The target is a MYND-type domain-containing protein from Aphanomyces, or possibly one domain of it. Its site spans several helices and loops, mixing hydrophobic and charged side chains.

Target sequence: MEVCGHPLCVEAGTKTCSRCHVRRYCSRECQASDWKAHKPVCAARQPRWHERIPRTRVYERFVVSFQLRVEDEYVFGGEMVGTYGEQTGGEPCAPQFMAYVQLAKAKSVLPSDWTDEDDRQLMQLASGAIHSAIEQSDVVTRFGYGEQLVLRALAETIVGPLGQWVDKY

The starting design is a 73-residue minibinder: MSEWLEEIFRELAEEYPELMERFLEEVPRLPSVELFMDWLAENGLSDPAQDPNSPASRFTELYLYYRWRLNRR

Predicted complex (target, then binder):
Amino acid sequence: MEVCGHPLCVEAGTKTCSRCHVRRYCSRECQASDWKAHKPVCAARQPRWHERIPRTRVYERFVVSFQLRVEDEYVFGGEMVGTYGEQTGGEPCAPQFMAYVQLAKAKSVLPSDWTDEDDRQLMQLASGAIHSAIEQSDVVTRFGYGEQLVLRALAETIVGPLGQWVDKY
Amino acid sequence: MSEWLEEIFRELAEEYPELMERFLEEVPRLPSVELFMDWLAENGLSDPAQDPNSPASRFTELYLYYRWRLNRR
């Protein structure tokens, strides 16, 4: 077990920073007190949302970022986008997801080596998934707690802050 | 605020009163989820445990509520 990352601490580092996944701490208190010193190193070590993940799993996470954003708009705001809009006579999910993909490309959030084959595989996976609601507990079970925030941050980069998503963007 | 969010609010205020005070002062106006993730790390709420009942998970629900409320269209 690695020792706590705080310079003056000798306890076992049983907890891990959720931003970089490298620095270890014995406690919340040591992590908090180390943050000012750790923050710049932490930022340099943070993987992008698609890094350290097999390409076949990158498609899944990207689709989930859309589904989670749709769920958040519904749960917190009662907004009928994605599957919720589709089921109530609004716009179909597929064009909305295609627009989401185009925005993602415009924001340069996809891997730099993304190709037409990646588009085809992404759309094939999305066609089976985007018509269903998703729950946060399923995301946490499948990917871990910190990943759901990473995927929310991804969606925020693509379509803007929660409560400000409009189709015409 | 819905009943489940009110329960989360009460639980956090009882269990982590100083952290809740900091949350209310600092977090609702954060402009991005990434800054909220930094706030979690700054306050030692960083272990990526698979526990939806962790304080990090519960503060996340409150953050999303306040984010929506402040950004509503």

All structures and binding effects described here are computed, and none has been measured. Each round mutates the parent, the best binder so far.

What does T60Y, in the binder's fourth helix, do to the starting design? Predicted binding is greatly reduced. Thr60 hydrogen-bonds to target Tyr145; the tyrosine gives this up to lie against target Leu149 and Arg152. Binder Ser46 also loses its backbone bonds to target Ser18, suggesting that the ring fits only at a cost elsewhere.

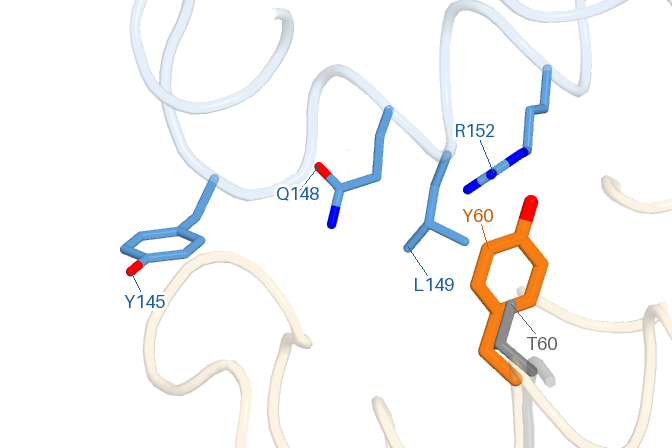
T60Y near target Tyr145, Leu149 and Arg152, with the old side chain gray, the new one orange and target residues blue. Each close-up shows one of several predicted models, with close polar atoms joined by dashes; some don't hold up in repeat predictions, and the text doesn't count them.

How does the starting design respond to P48L in a loop, with E61D and L64A in the fourth helix? Predicted binding is improved, and this becomes the parent. Position 48 moves from target Ser18 to Tyr145, a good partner for leucine. The shorter Asp61 loses the hydrogen bond to target Gln136, while Ala64 keeps target Phe76 but releases Arg152 and Leu162. No single mutation can take the credit.

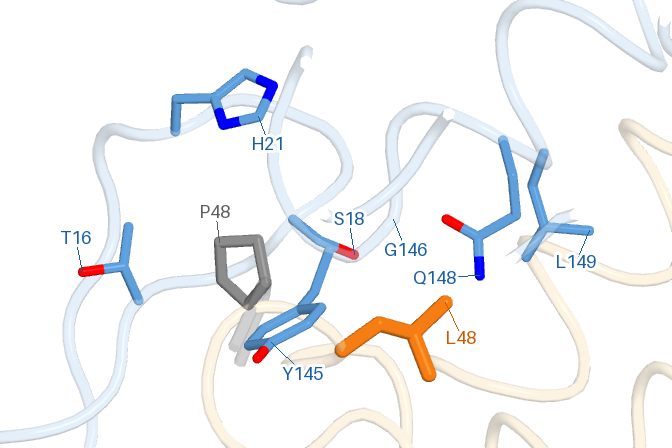
P48L beside target Ser18 and Tyr145.

What happens when T60Y is made in this parent? The design is predicted to bind more tightly, and Tyr60 is carried forward. Here threonine only rests against target Leu149, whereas tyrosine packs against Asp72, Leu149 and Arg152 and hydrogen-bonds to both charged residues. The same mutation thus has opposite effects in two backgrounds, plausibly because trimming binder Leu64 has made room near target Arg152.

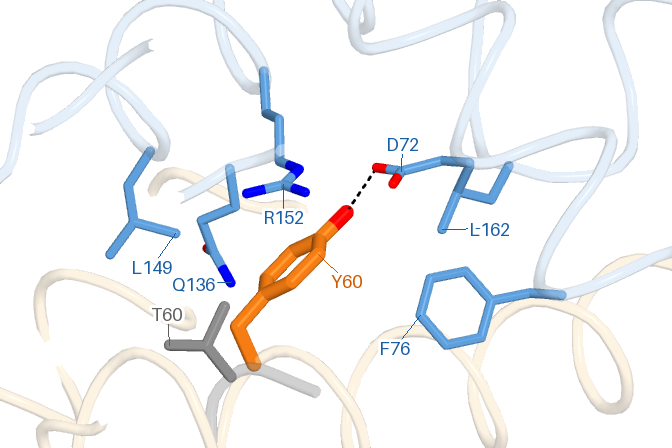
T60Y among target Asp72, Leu149 and Arg152.

What follows from M37V in the third helix, with R67Q and W68S in the fourth? Predicted affinity is lower, so the parent stays. Val37 keeps target Arg19 and Leu149 but loses Val150, and position 67 is marginal either way. Trp68 covers target Glu73, Phe76, Gly77, Glu79, Leu162 and Gly163. Serine bonds to the nearby backbone but covers far less, making it the likeliest cause.

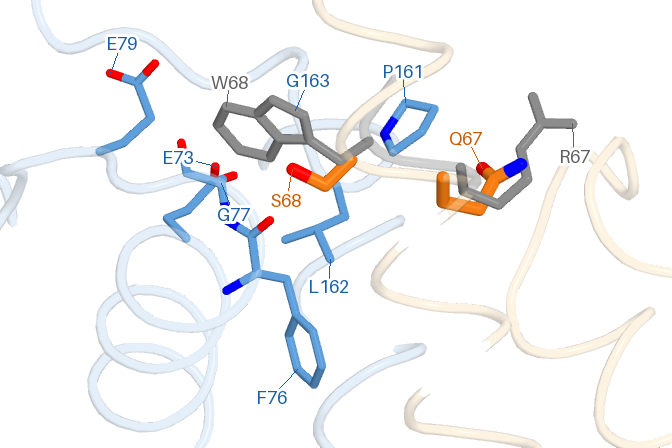
W68S and R67Q near target Phe76, Gly77, Pro161 and Leu162.

And if M37V comes with L19Q in the second helix and L70Y in the fourth? The combination is predicted to be advantageous and becomes the parent. Val37 again holds target Arg19 and Leu149, while neither Gln19 nor Tyr70 makes lasting contact. Elsewhere, binder Glu42 gains a hydrogen bond to target Trp35 and a salt bridge to Lys39, and binder Asp47 bonds through its backbone to target Ser18. The benefit may therefore be indirect, and its source is not isolated.

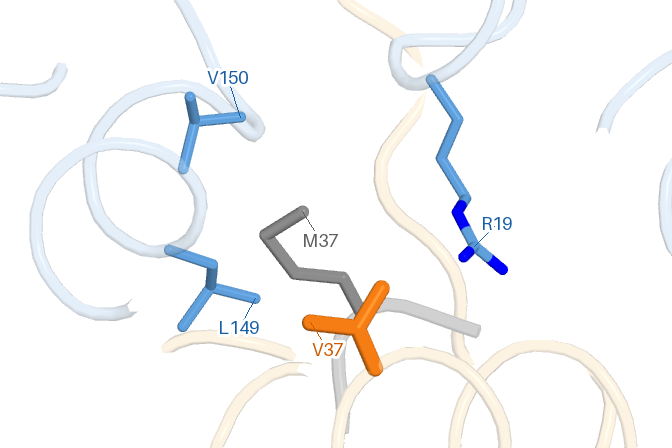
M37V beside target Arg19, Leu149 and Val150.

How do D38S in the third helix and S57N and Y60E in the fourth fare together? By the model, the design is far less likely to bind, and it is dropped. Its placement is too uncertain to read new contacts. In the parent, Asp38 pairs with target Arg19, Ser57 hydrogen-bonds to target Gln136 and Gln148, and Tyr60 reaches target Asp72. Glutamate there could repel Asp72, though any of the three changes may contribute.

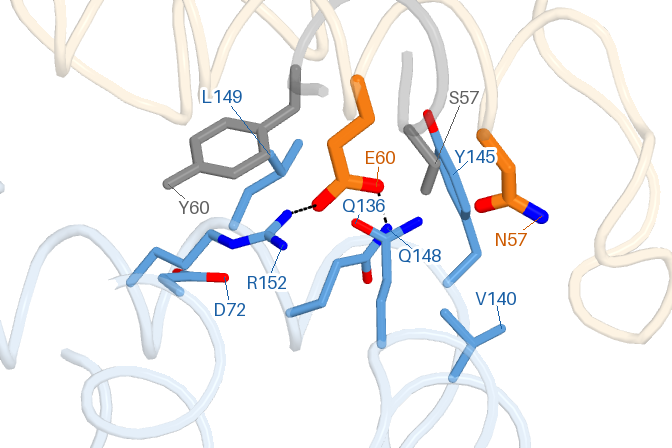
Y60E and S57N with target Asp72, Gln136, Gln148 and Arg152.

What about S32Y, V37Y and L45W, in and around the third helix? They are predicted to be very damaging. Tyr32 and Trp45 turn glancing contacts with target Glu156 and Arg28, respectively, into packing, and Tyr37 adds a bond to the backbone of target Leu149. Yet the binder's Leu5 leaves target Phe76, and its Val33 leaves Arg152. The added bulk may unseat the binder.

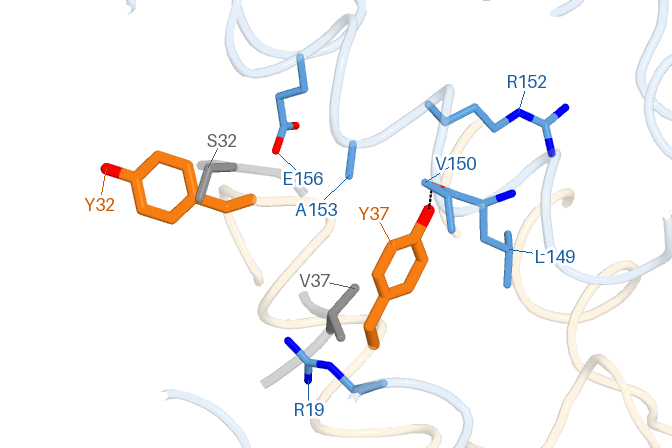
V37Y and S32Y near target Arg19, Leu149 and Glu156.

What does A64L do on its own? Predicted binding is sharply reduced. Leucine adds target Leu162 to alanine's contact with Phe76, but binder Val33 and Phe36 lose target Arg152 and Leu149, respectively. This fits the idea that Tyr60 needs a small neighbor one helical turn away.

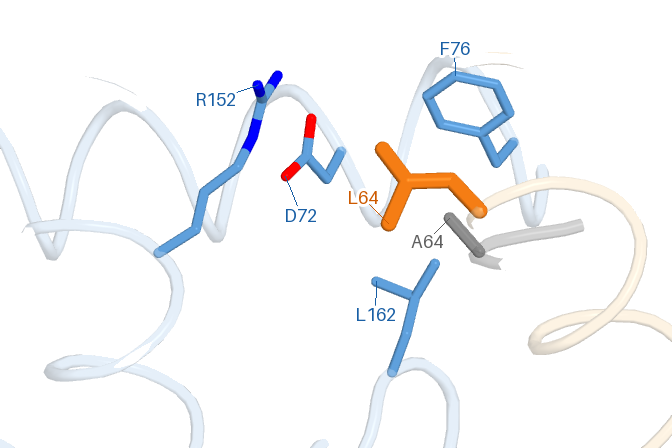
A64L beside target Phe76 and Leu162.

Where do E34D and L40R in the third helix, plus R67Y in the fourth, lead? The design is predicted to bind much more weakly. Asp34 gains a salt bridge to target Arg19, and Tyr67 settles against target Pro161 and Leu162. Arg40, like the leucine before it, only grazes target Leu149, but brings charge to a hydrophobic spot. That may explain why binder Phe36 loses Leu149, although the mutations are not tested separately.

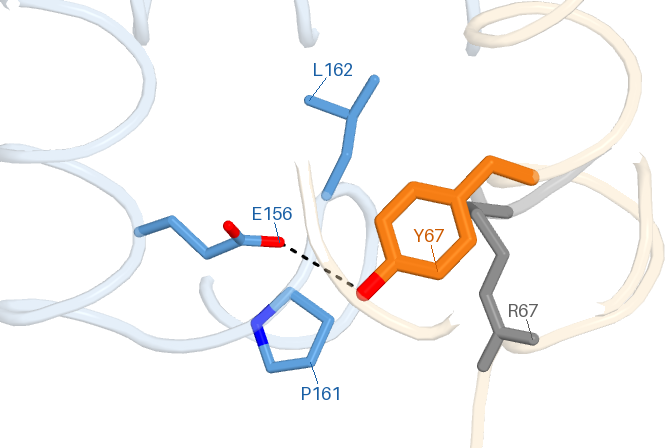
R67Y near target Glu156, Pro161 and Leu162.

What is the effect of Y60H, which exchanges one ring for another? Predicted affinity is much lower. Histidine retains target Leu149 and the hydrogen bond to Arg152 but loses Asp72 entirely. Tyrosine's longer reach and hydroxyl appear to matter.

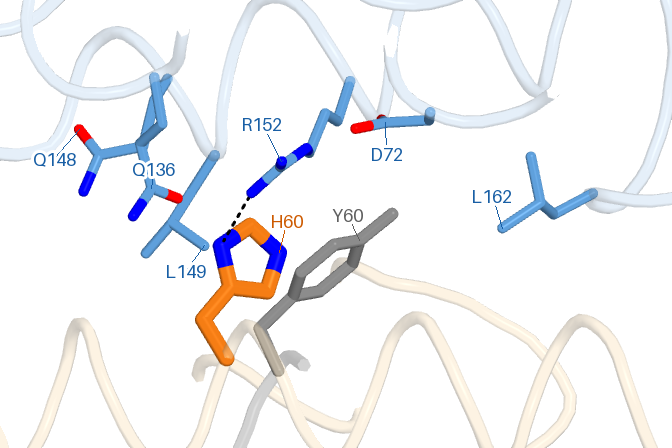
Y60H among target Asp72, Leu149 and Arg152.

How does the loop mutation S54N turn out? Predicted binding is reduced. Serine only brushes target Arg28, and asparagine makes no lasting contact. Binder Glu42 loses its bonds to target Trp35 and Lys39, but the local contacts do not explain why.

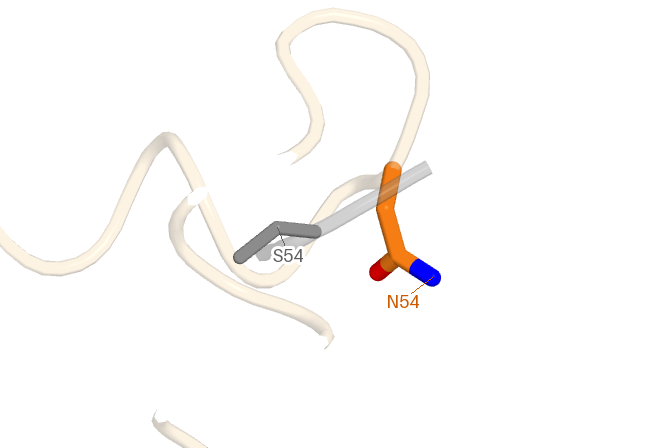
S54N, with the old binder laid onto the new pose and no target residue near enough to draw.

What comes of L45Y, D47G and D51T in the same loop? The set is predicted to be highly damaging. Tyr45 gains packing against target Arg28. However, Gly47 forfeits the aspartate's hydrogen bonds to target Ser18, Gln31, Gly146 and Gln148, and Thr51 cannot keep the salt bridges to target Lys15 and Arg28. Losing these polar anchors probably outweighs the new ring.

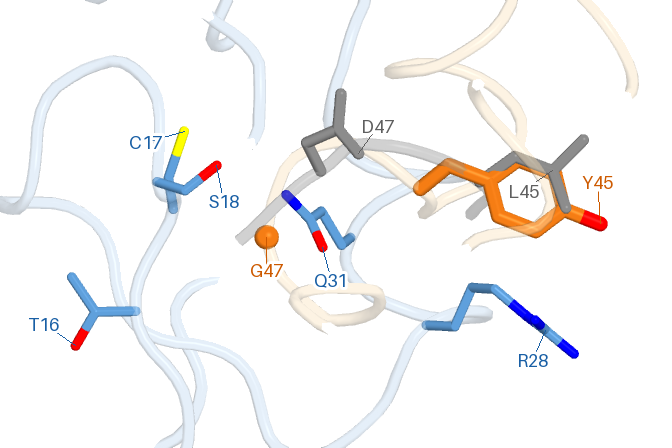
D47G and L45Y near target Ser18, Arg28 and Gln31, with the old binder laid onto the new pose.

What does R29H, in the loop before the third helix, change? The model finds binding far less likely. Neither residue steadily touches the target, yet the binder shifts, with Leu5 leaving target Phe76 and Phe36 leaving target Leu149. Direct contacts offer no explanation.

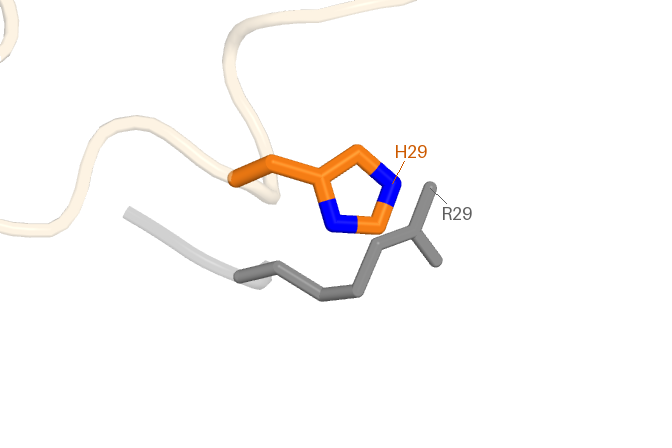
R29H, with no target residue near enough to draw.

How does the parent take Q50N in the long loop, with A64Y and N71Y in the fourth helix? Predicted affinity is far lower. The shorter Asn50 keeps target Lys15 but loses its hydrogen bonds to Thr16. Tyr71 abandons the asparagine's bonds to target Leu162 and Gln164. Tyr64 reaches target Asp72 while Tyr60 loses its packing there, again suggesting crowding, though all three may share the blame.

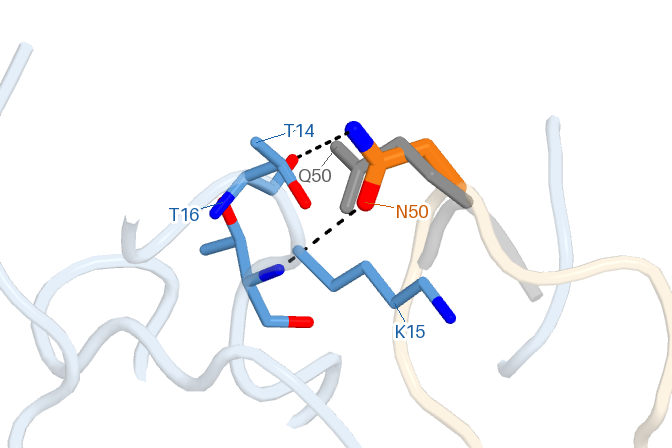
Q50N beside target Thr14, Lys15 and Thr16.

What does the loop mutation L48D do? The design is predicted to bind more weakly. In this parent, Leu48 no longer rests on target Tyr145 but nestles among Lys15, Tyr25, Ser27, Arg28 and Gln31. Aspartate leaves that niche and merely skims Tyr145. Despite the positive charges nearby, the niche seems to favor nonpolar packing.

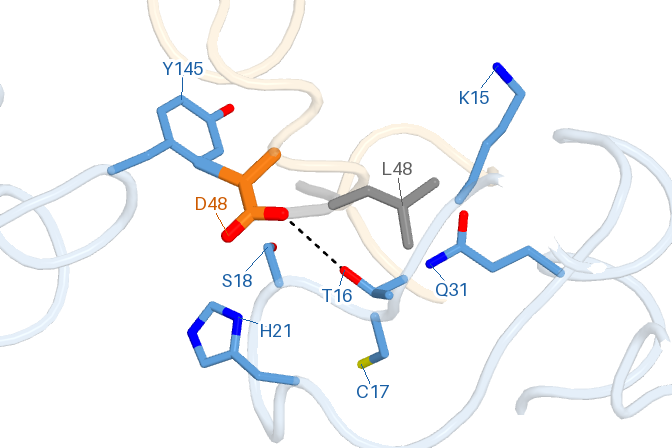
L48D near target Lys15, Ser18, Gln31 and Tyr145.

The best design is the parent from round five, carrying L19Q, M37V, P48L, T60Y, E61D, L64A and L70Y. It is predicted to bind much more tightly than the start, with a confidently modelled interface.

Final sequence: MSEWLEEIFRELAEEYPEQMERFLEEVPRLPSVELFVDWLAENGLSDLAQDPNSPASRFYDLYAYYRWRYNRR

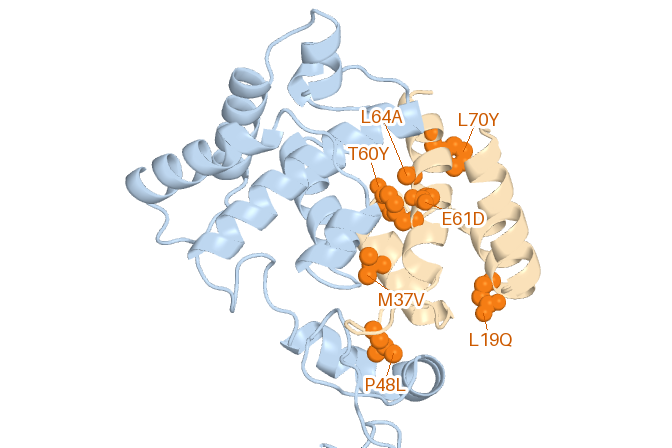
The final complex, with the target pale blue, the binder pale orange and side chains that differ from the start as orange spheres.

Against this target, the predictions favor tyrosine at binder position 60, spanning target Asp72, Leu149 and Arg152, paired with a small residue at 64 beside target Phe76. They favor leucine over aspartate at 48, in the niche by target Tyr25.

Evidence from combined mutations is less certain. It supports a broad aromatic at binder position 68 over target Phe76 and Leu162, and a modest hydrophobic residue at 37 against target Leu149. It also supports keeping the binder's polar anchors: Asp38 for target Arg19, Asp47 and Ser57 for Gln148, Gln50 for Thr16, Asp51 for Lys15 and Arg28, and Asn71 for Gln164.

The predictions disfavor bulk at 64 alongside Tyr60, a shorter ring at 60, and large aromatics added together around the third helix. Even binder Arg29 and Ser54, with little or no target contact, prove sensitive to replacement in the model.